Client: The target is an anti-sigma factor antagonist from Planosporangium.

Target sequence: MATPRTFLLVDEQAGDPDGDTVLRIRGELDLSTAEQLRAAAAPYLTAGGRLVLDLSEVTFCDSTGLAVLVGFHKRLAASGGGLELYAPVQRVRHLLHITGLNRVFRVRTEGEEAAPR

Starting minibinder: HFSEEEREEREEALEELLEYLRKLYAAAVANDSDLAENIFRIRDIKDPKEILALRYALQAMLSDDVEESKEYLERAIEIAEEMLEENREEAQ

This is the structural model for those sequences.
Amino acid sequence: MATPRTFLLVDEQAGDPDGDTVLRIRGELDLSTAEQLRAAAAPYLTAGGRLVLDLSEVTFCDSTGLAVLVGFHKRLAASGGGLELYAPVQRVRHLLHITGLNRVFRVRTEGEEAAPR
Amino acid sequence: HFSEEEREEREEALEELLEYLRKLYAAAVANDSDLAENIFRIRDIKDPKEILALRYALQAMLSDDVEESKEYLERAIEIAEEMLEENREEAQ
Repeated sequence: MATPRTFLLVDEQAGDPDGDTVLRIRGELDLSTAEQLRAAAAPYLTAGGRLVLDLSEVTFCDSTGLAVLVGFHKRLAASGGGLELYAPVQRVRHLLHITGLNRVFRVRTEGEEAAPR
Repeated sequence: HFSEEEREEREEALEELLEYLRKLYAAAVANDSDLAENIFRIRDIKDPKEILALRYALQAMLSDDVEESKEYLERAIEIAEEMLEENREEAQ
């Protein structure tokens, strides 16, 4: 059986203590997974740093998924931090483009490294 | 006639879009500062006018100004209403 469309896995990446928090996300961003993603990201939204979402294994995102990301963007900006999207697949990049969110979100392509502090 | 059936399916989809936009507008009027929690689902948007309406809805969610958010949502609603009106006129 194929992986259910309602699953989402979120994994904090090991990294530099003074560096960005990286959450690796696998699965789908939609109505059924939105609350799970909000809960997983919540500890990092008020810390005042950059939050990186690794979207390289996100296979689907709809308007609900975008709304969640917009919420993260606003919460991080209000706390003095920022949101970065890492390596979204072509389907997700297309959705960002047609909605104009590619001009709002900081998007980094696969293979690029965030500058160290 | 398959043309009439297609028009009816489109009308239903446009009414669903309007319902979502009006929910977002109601949240904005209630001064709900977290419009992102008022979730709507548009899974596969291909119509340019639907995309424009979605862009306005997202701009409303991005704005920190309740009145600006309401203005963006009014624009999105107007677009959806125009699409619905045009779709009904095709039945004439």

Consultant: Every structure and outcome here is a computed prediction, with no measured affinity behind it.

Client: How does R41K fare in the binder?

Consultant: It ranks about the same, so the starting design remains the current lead. Arg41, in a binder loop, forms a salt bridge with target Asp62, whereas lysine only grazes target Asp62 and Ser63. That bridge appears dispensable.

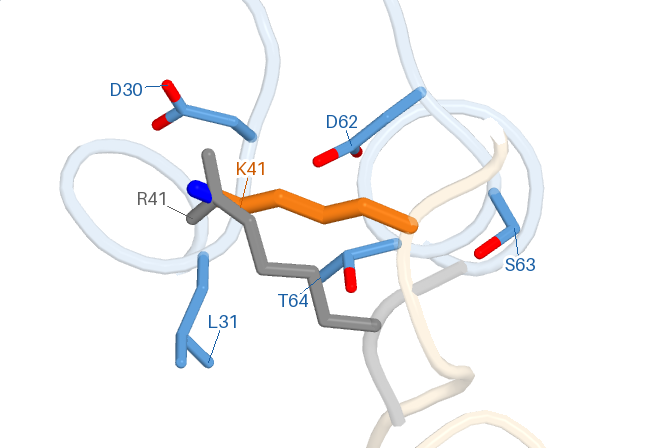
R41K near target Asp62 and Ser63, with the old side chain gray, the new one orange and target residues blue. Each close-up shows one of several predicted models, with close polar atoms joined by dashes; some don't hold up in repeat predictions, and the text doesn't count them.

Client: What about L62F?

Consultant: This mutant ranks far worse. Leu62, on the binder's second helix, rests against target Val70 and Val104, and with phenylalanine no reliable complex is predicted. A rigid ring may fit this hydrophobic patch poorly.

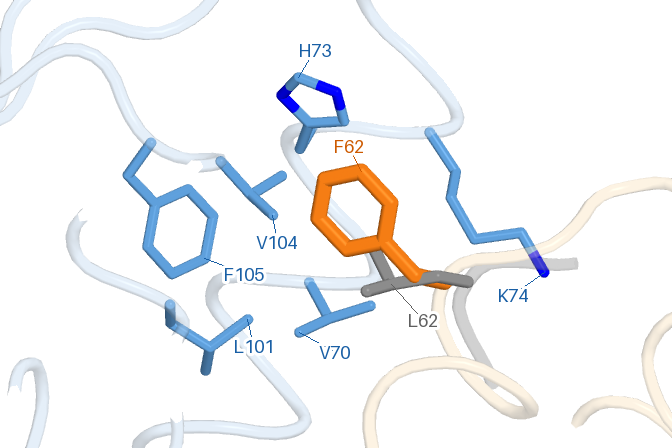
L62F beside target Val70, Lys74 and Val104.

Client: And R55K?

Consultant: The ranking hardly moves, and the swap is left out. On the same helix, either side chain lies against target Thr99. Both are long and positively charged, which probably makes them interchangeable here.

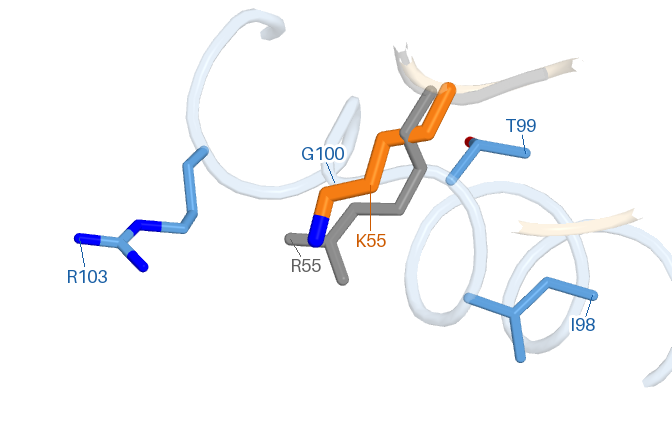
R55K near target Ile98, Thr99 and Arg103.

Client: Suppose E37F, F40D, R43M and L62I come together?

Consultant: They rank far worse, with no dependable binding pose. Binder Glu37 and Arg43 are marginal loop contacts, but Phe40 sits against target Ser63, and Leu62 covers the valine patch. Disturbing either of those could be costly, though no single swap can be blamed.

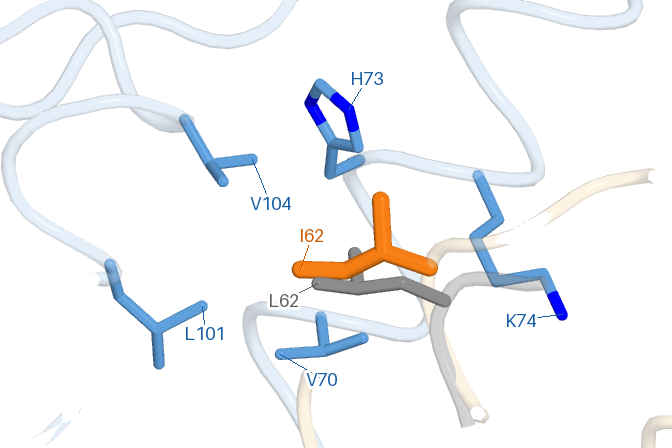
L62I beside target Val70 and Val104.

Client: What does L58Q do?

Consultant: The design ranks far worse and has no convincing placement. Leu58, on the binder's second helix, nestles among target Leu66, Thr99 and Leu101. Glutamine's polar amide would likely be buried in these greasy surroundings without enough hydrogen-bond partners.

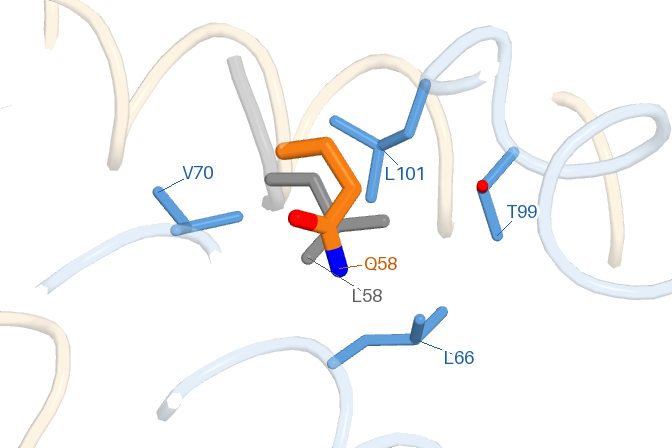
L58Q among target Leu66, Val70, Thr99 and Leu101.

Client: How about F40K?

Consultant: It ranks far worse, leaving the pose uncertain. Binder Phe40 hydrogen-bonds through its backbone to target Ser63 and Thr64, and also leans on that serine. Lysine has the same backbone, so I infer that the ring helps position the loop, or that a charge is unwelcome.

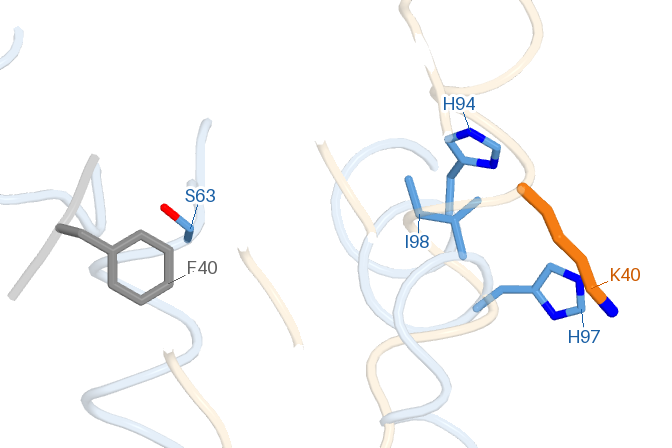
F40K near target Ser63, His94 and Ile98, with the mutant laid onto the earlier design's pose.

Client: What happens with I39L, R41I, L58F and L62H?

Consultant: That combination ranks far worse, and no trustworthy complex emerges. It alters binder Ile39, which touches target Leu31 and Thr64, removes the Arg41 salt bridge, and puts rings in place of both Leu58 and Leu62. Poorer hydrophobic fit is plausible, but the effects cannot be separated.

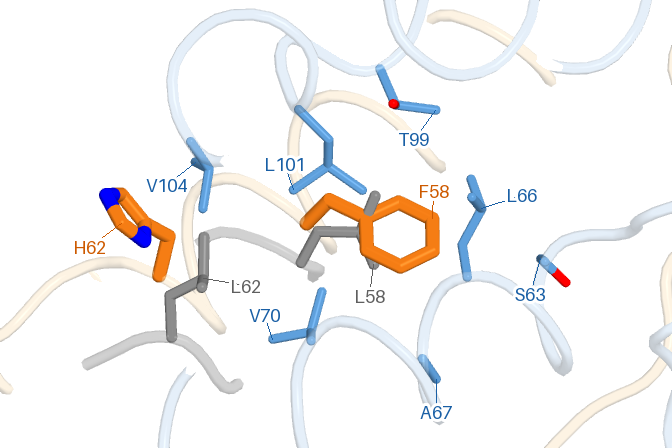
L58F and L62H facing target Leu66, Val70, Leu101 and Val104.

Client: And I42V?

Consultant: This one ranks better and becomes the current lead. The binder loop keeps its backbone hydrogen bond from position 42 to target Ser63, and valine now also fits against that serine, although binder Phe40 loses its own bond to it. The shorter side chain may let the loop settle more snugly.

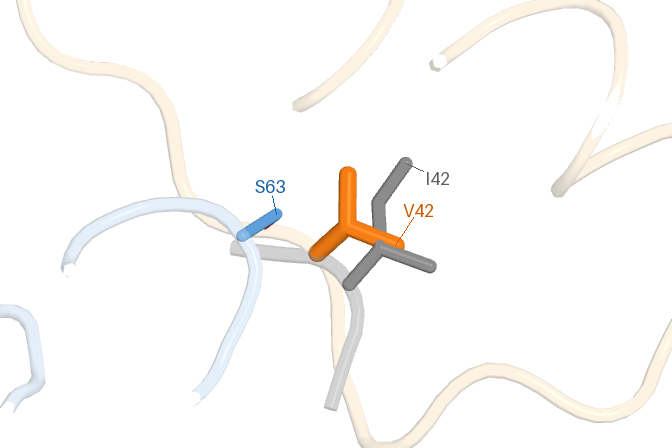
I42V beside target Ser63.

Client: What comes of I45Y?

Consultant: It ranks level with the current lead and is not adopted. Ile45, in the binder loop, only brushes target Leu95 and Ile98. Tyrosine reaches target Asp62 and Leu95 and hydrogen-bonds to the backbone of target Ser63, yet the added contact brings no clear gain.

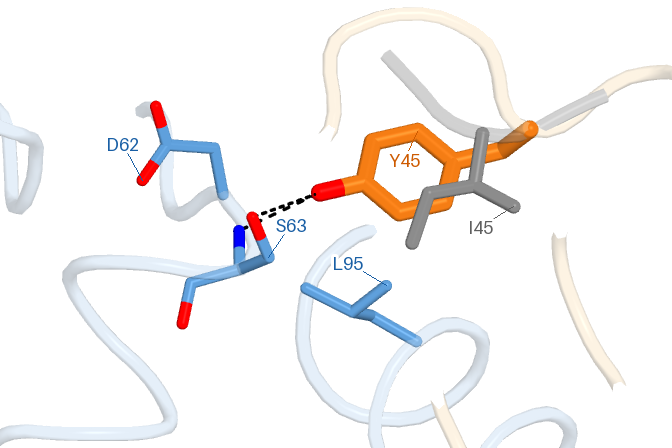
I45Y with target Asp62, Ser63 and Leu95.

Client: How do A36L, E37R, I39Q and L62I do together?

Consultant: They rank far worse, without a credible pose. In the current lead, binder Glu37 forms salt bridges with target Arg38 and Arg75, so arginine there could be repelled. The mutant also enlarges the peripheral Ala36, makes Ile39 polar where it meets target Arg38 and Thr64, and reshapes Leu62. Any of these might contribute.

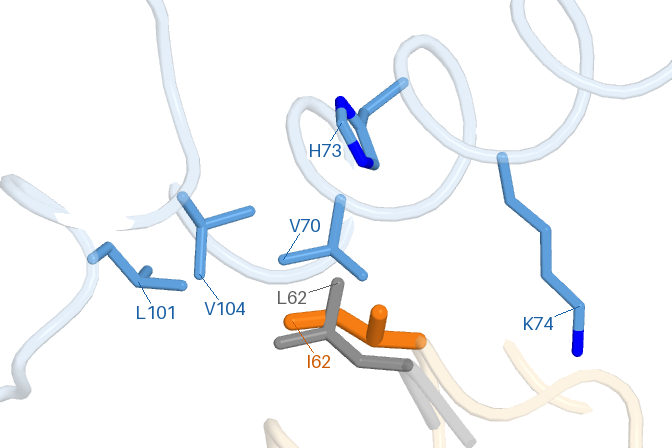
L62I near target Val70, Lys74 and Val104.

Client: What about D44Q, I51F, L54R and L62I?

Consultant: The set ranks far worse, with no reliable placement. Binder Asp44 has no lasting target contact, but on the second helix Ile51 meets target Ile98, and Leu54 meets target Ser63 and Thr99. Extra bulk and a buried charge could disrupt that face, while the accompanying Leu62 swap further clouds the cause.

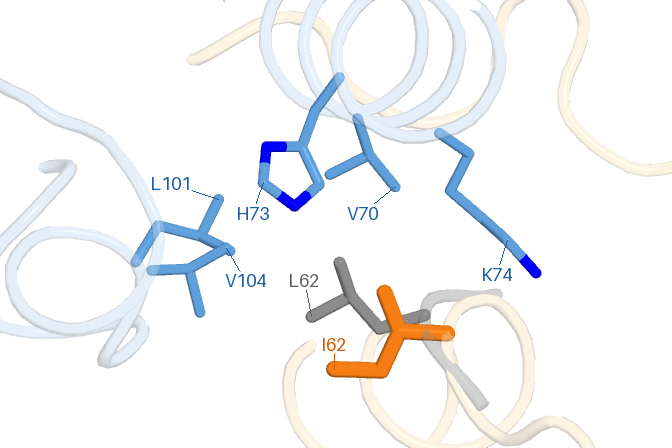
L62I near target Val70 and Val104, with the mutant laid onto the earlier design's pose.

Client: And L62M alone?

Consultant: Methionine ranks far worse, and the predicted complex becomes unreliable. It is hydrophobic like leucine, but unbranched and more flexible. Target Val70 and Val104 seem to need a particular shape as well as a greasy partner.

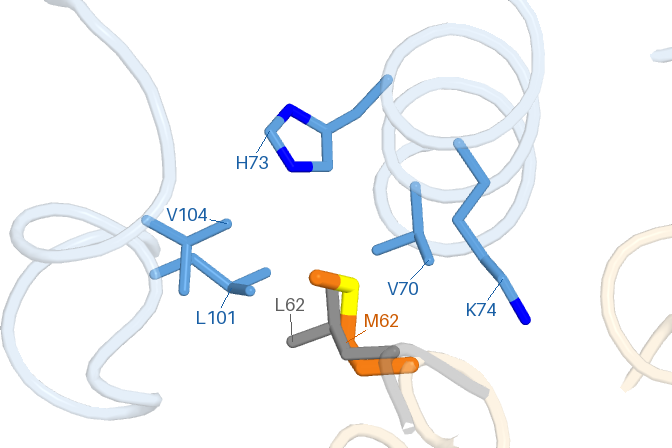
L62M beside target Val70 and Val104.

Client: How does F2L turn out?

Consultant: It ranks far better and takes over as the current lead. Neither residue, near the binder's amino terminus, makes steady contact with the target. Elsewhere, binder Ile39 loses its packing against target Thr64, as does binder Arg41 against target Leu31. The contacts do not explain the gain.

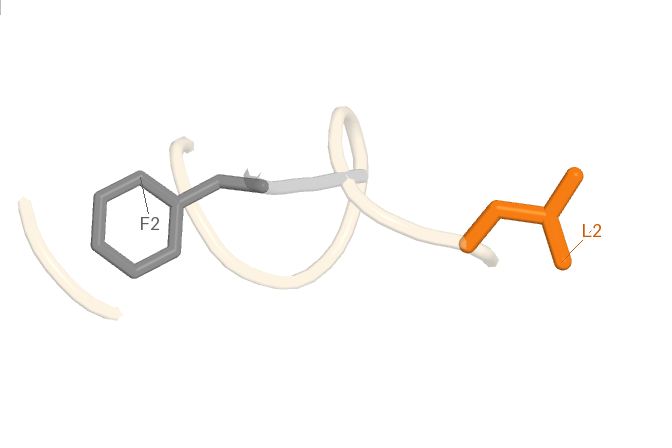
F2L, with the old binder laid onto the new pose and no target residue close enough to draw.

Client: What of N31G, S33T, R41L and K70V?

Consultant: Together they rank better, and all enter the current lead. Binder positions 31, in a loop, and 70, on the third helix, stay off the target. Position 33 still skims target Lys74, and 41 remains a light contact. Meanwhile, binder Glu37 gains a salt bridge with target Arg38, Ile39 gains contact with target Leu31, and Phe40 adds a backbone-to-backbone hydrogen bond with target Thr64. The loop may sit better, but the credit belongs to the group.

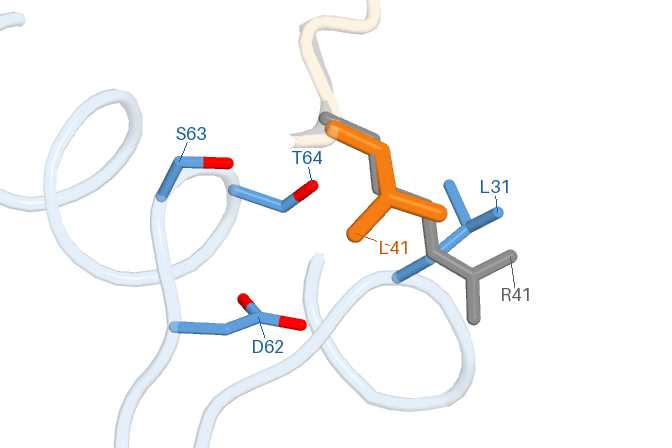
R41L near target Leu31, Asp62, Ser63 and Thr64.

Client: And N38H, I45Y, E50A and D64N?

Consultant: This mutant ranks better, making it the current lead. Binder Tyr45 lies against target Asp62 and Leu95 and hydrogen-bonds to target Ser63, including its backbone. Binder Asn64 replaces the salt bridge to target Lys74 with a hydrogen bond, and Phe40 loses its newly gained backbone bond. Positions 38 and 50 have no steady target contact before or after. Since I45Y alone made no difference on an earlier lead, I cannot single it out.

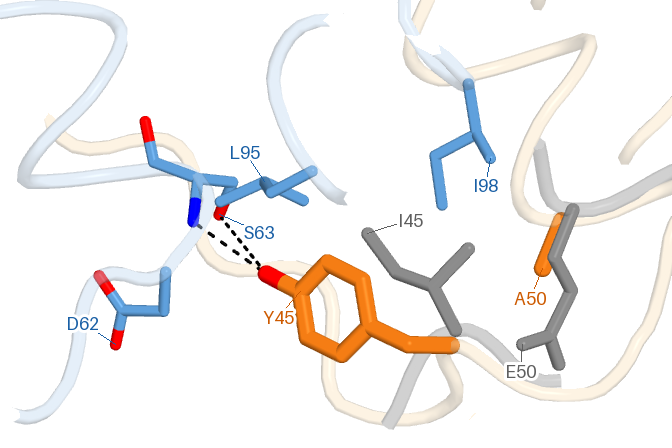
I45Y and E50A with target Asp62, Ser63, Leu95 and Ile98.

Client: What does L62R do?

Consultant: It ranks far worse. Arginine keeps no steady hold on the target where leucine covered Val70 and Val104, and binder Ala36 also loses target Val70. A long, charged side chain probably cannot settle on this nonpolar patch.

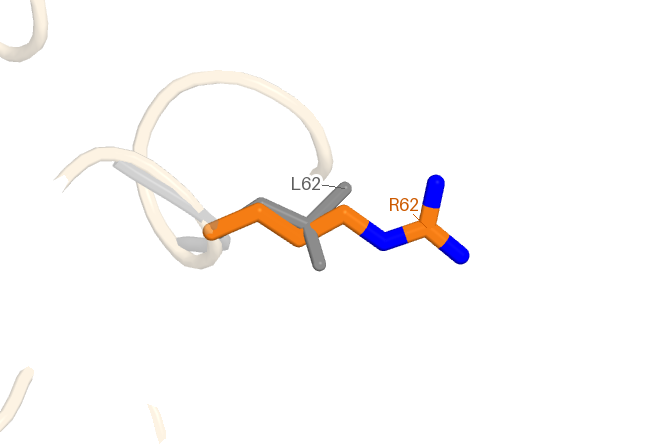
L62R, with the old binder laid onto the new pose and no target residue near enough to draw.

Client: How about D34A?

Consultant: The ranking is essentially unchanged, so the current lead stays. Asp34, in the binder loop, only brushes target Arg75, and alanine loses that touch. The contact seems too peripheral to matter.

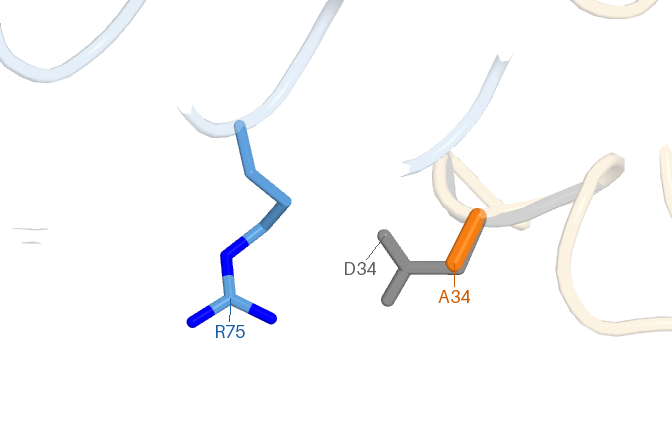
D34A near target Arg75.

Client: And L62Y?

Consultant: Tyrosine ranks worse and is not kept. It retains contact with target Val104 but trades Val70 for His73, and binder Ala36 again loses target Val70. The ring appears to fit differently, leaving part of leucine's patch uncovered.

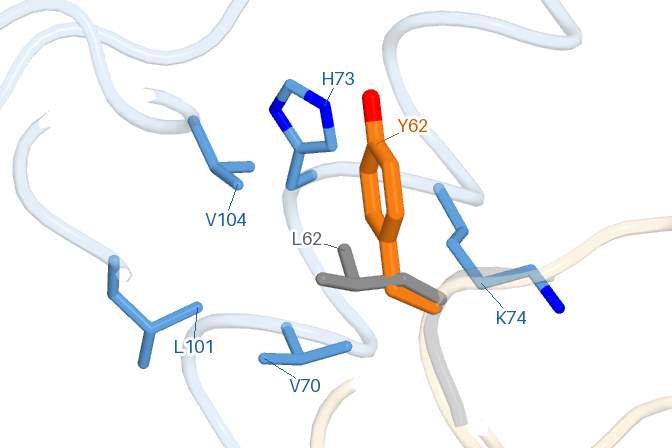
L62Y among target Val70, His73 and Val104.

Client: Which design is best overall?

Consultant: The one carrying F2L, N31G, S33T, N38H, R41L, I42V, I45Y, E50A, D64N and K70V. It ranks far better than the start, with a confidently predicted interface.

Its sequence: HLSEEEREEREEALEELLEYLRKLYAAAVAGDTDLAEHIFLVRDYKDPKAILALRYALQAMLSNDVEESVEYLERAIEIAEEMLEENREEAQ

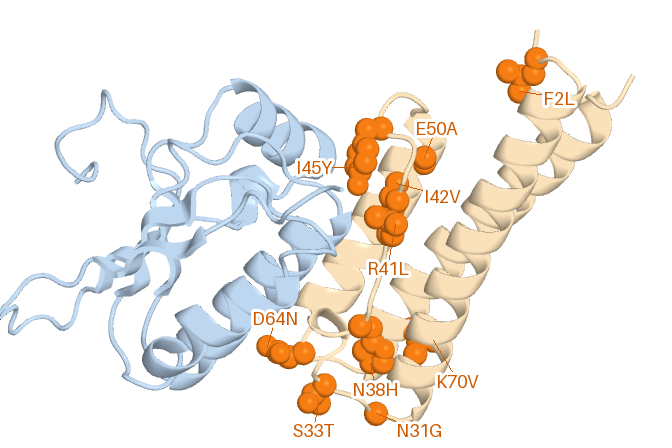
The final complex, with the target pale blue, the binder pale orange and side chains that differ from the start as orange spheres.

Client: So what does this target want from a binder?

Consultant: The predictions favor a hydrophobic helix face beside a hydrogen-bonding loop. On the helix, keep Leu58 against target Leu66, Thr99 and Leu101, and Leu62 against target Val70 and Val104. Binder Ile51, Leu54 and Met61 extend that face, though none was varied alone. Position 55 accepts arginine or lysine.

In the loop, they favor Phe40 and the compact Val42, whose backbones engage target Ser63 and, for Phe40, Thr64. Binder Ile39 meets target Leu31, the acidic Glu37 pairs with target Arg75, and Tyr45 is accommodated beside target Asp62 and Leu95. Target Lys74 takes hydrogen bonds from the backbone of binder Met61 and Ser63 and from Asn64. Salt bridges from binder positions 41 and 64 appear optional, while Leu2 helps for reasons the contacts do not reveal.

The predictions argue against lysine at binder position 40, glutamine at 58, and rings, arginine or even methionine at 62, where every mutant lacking leucine ranks worse.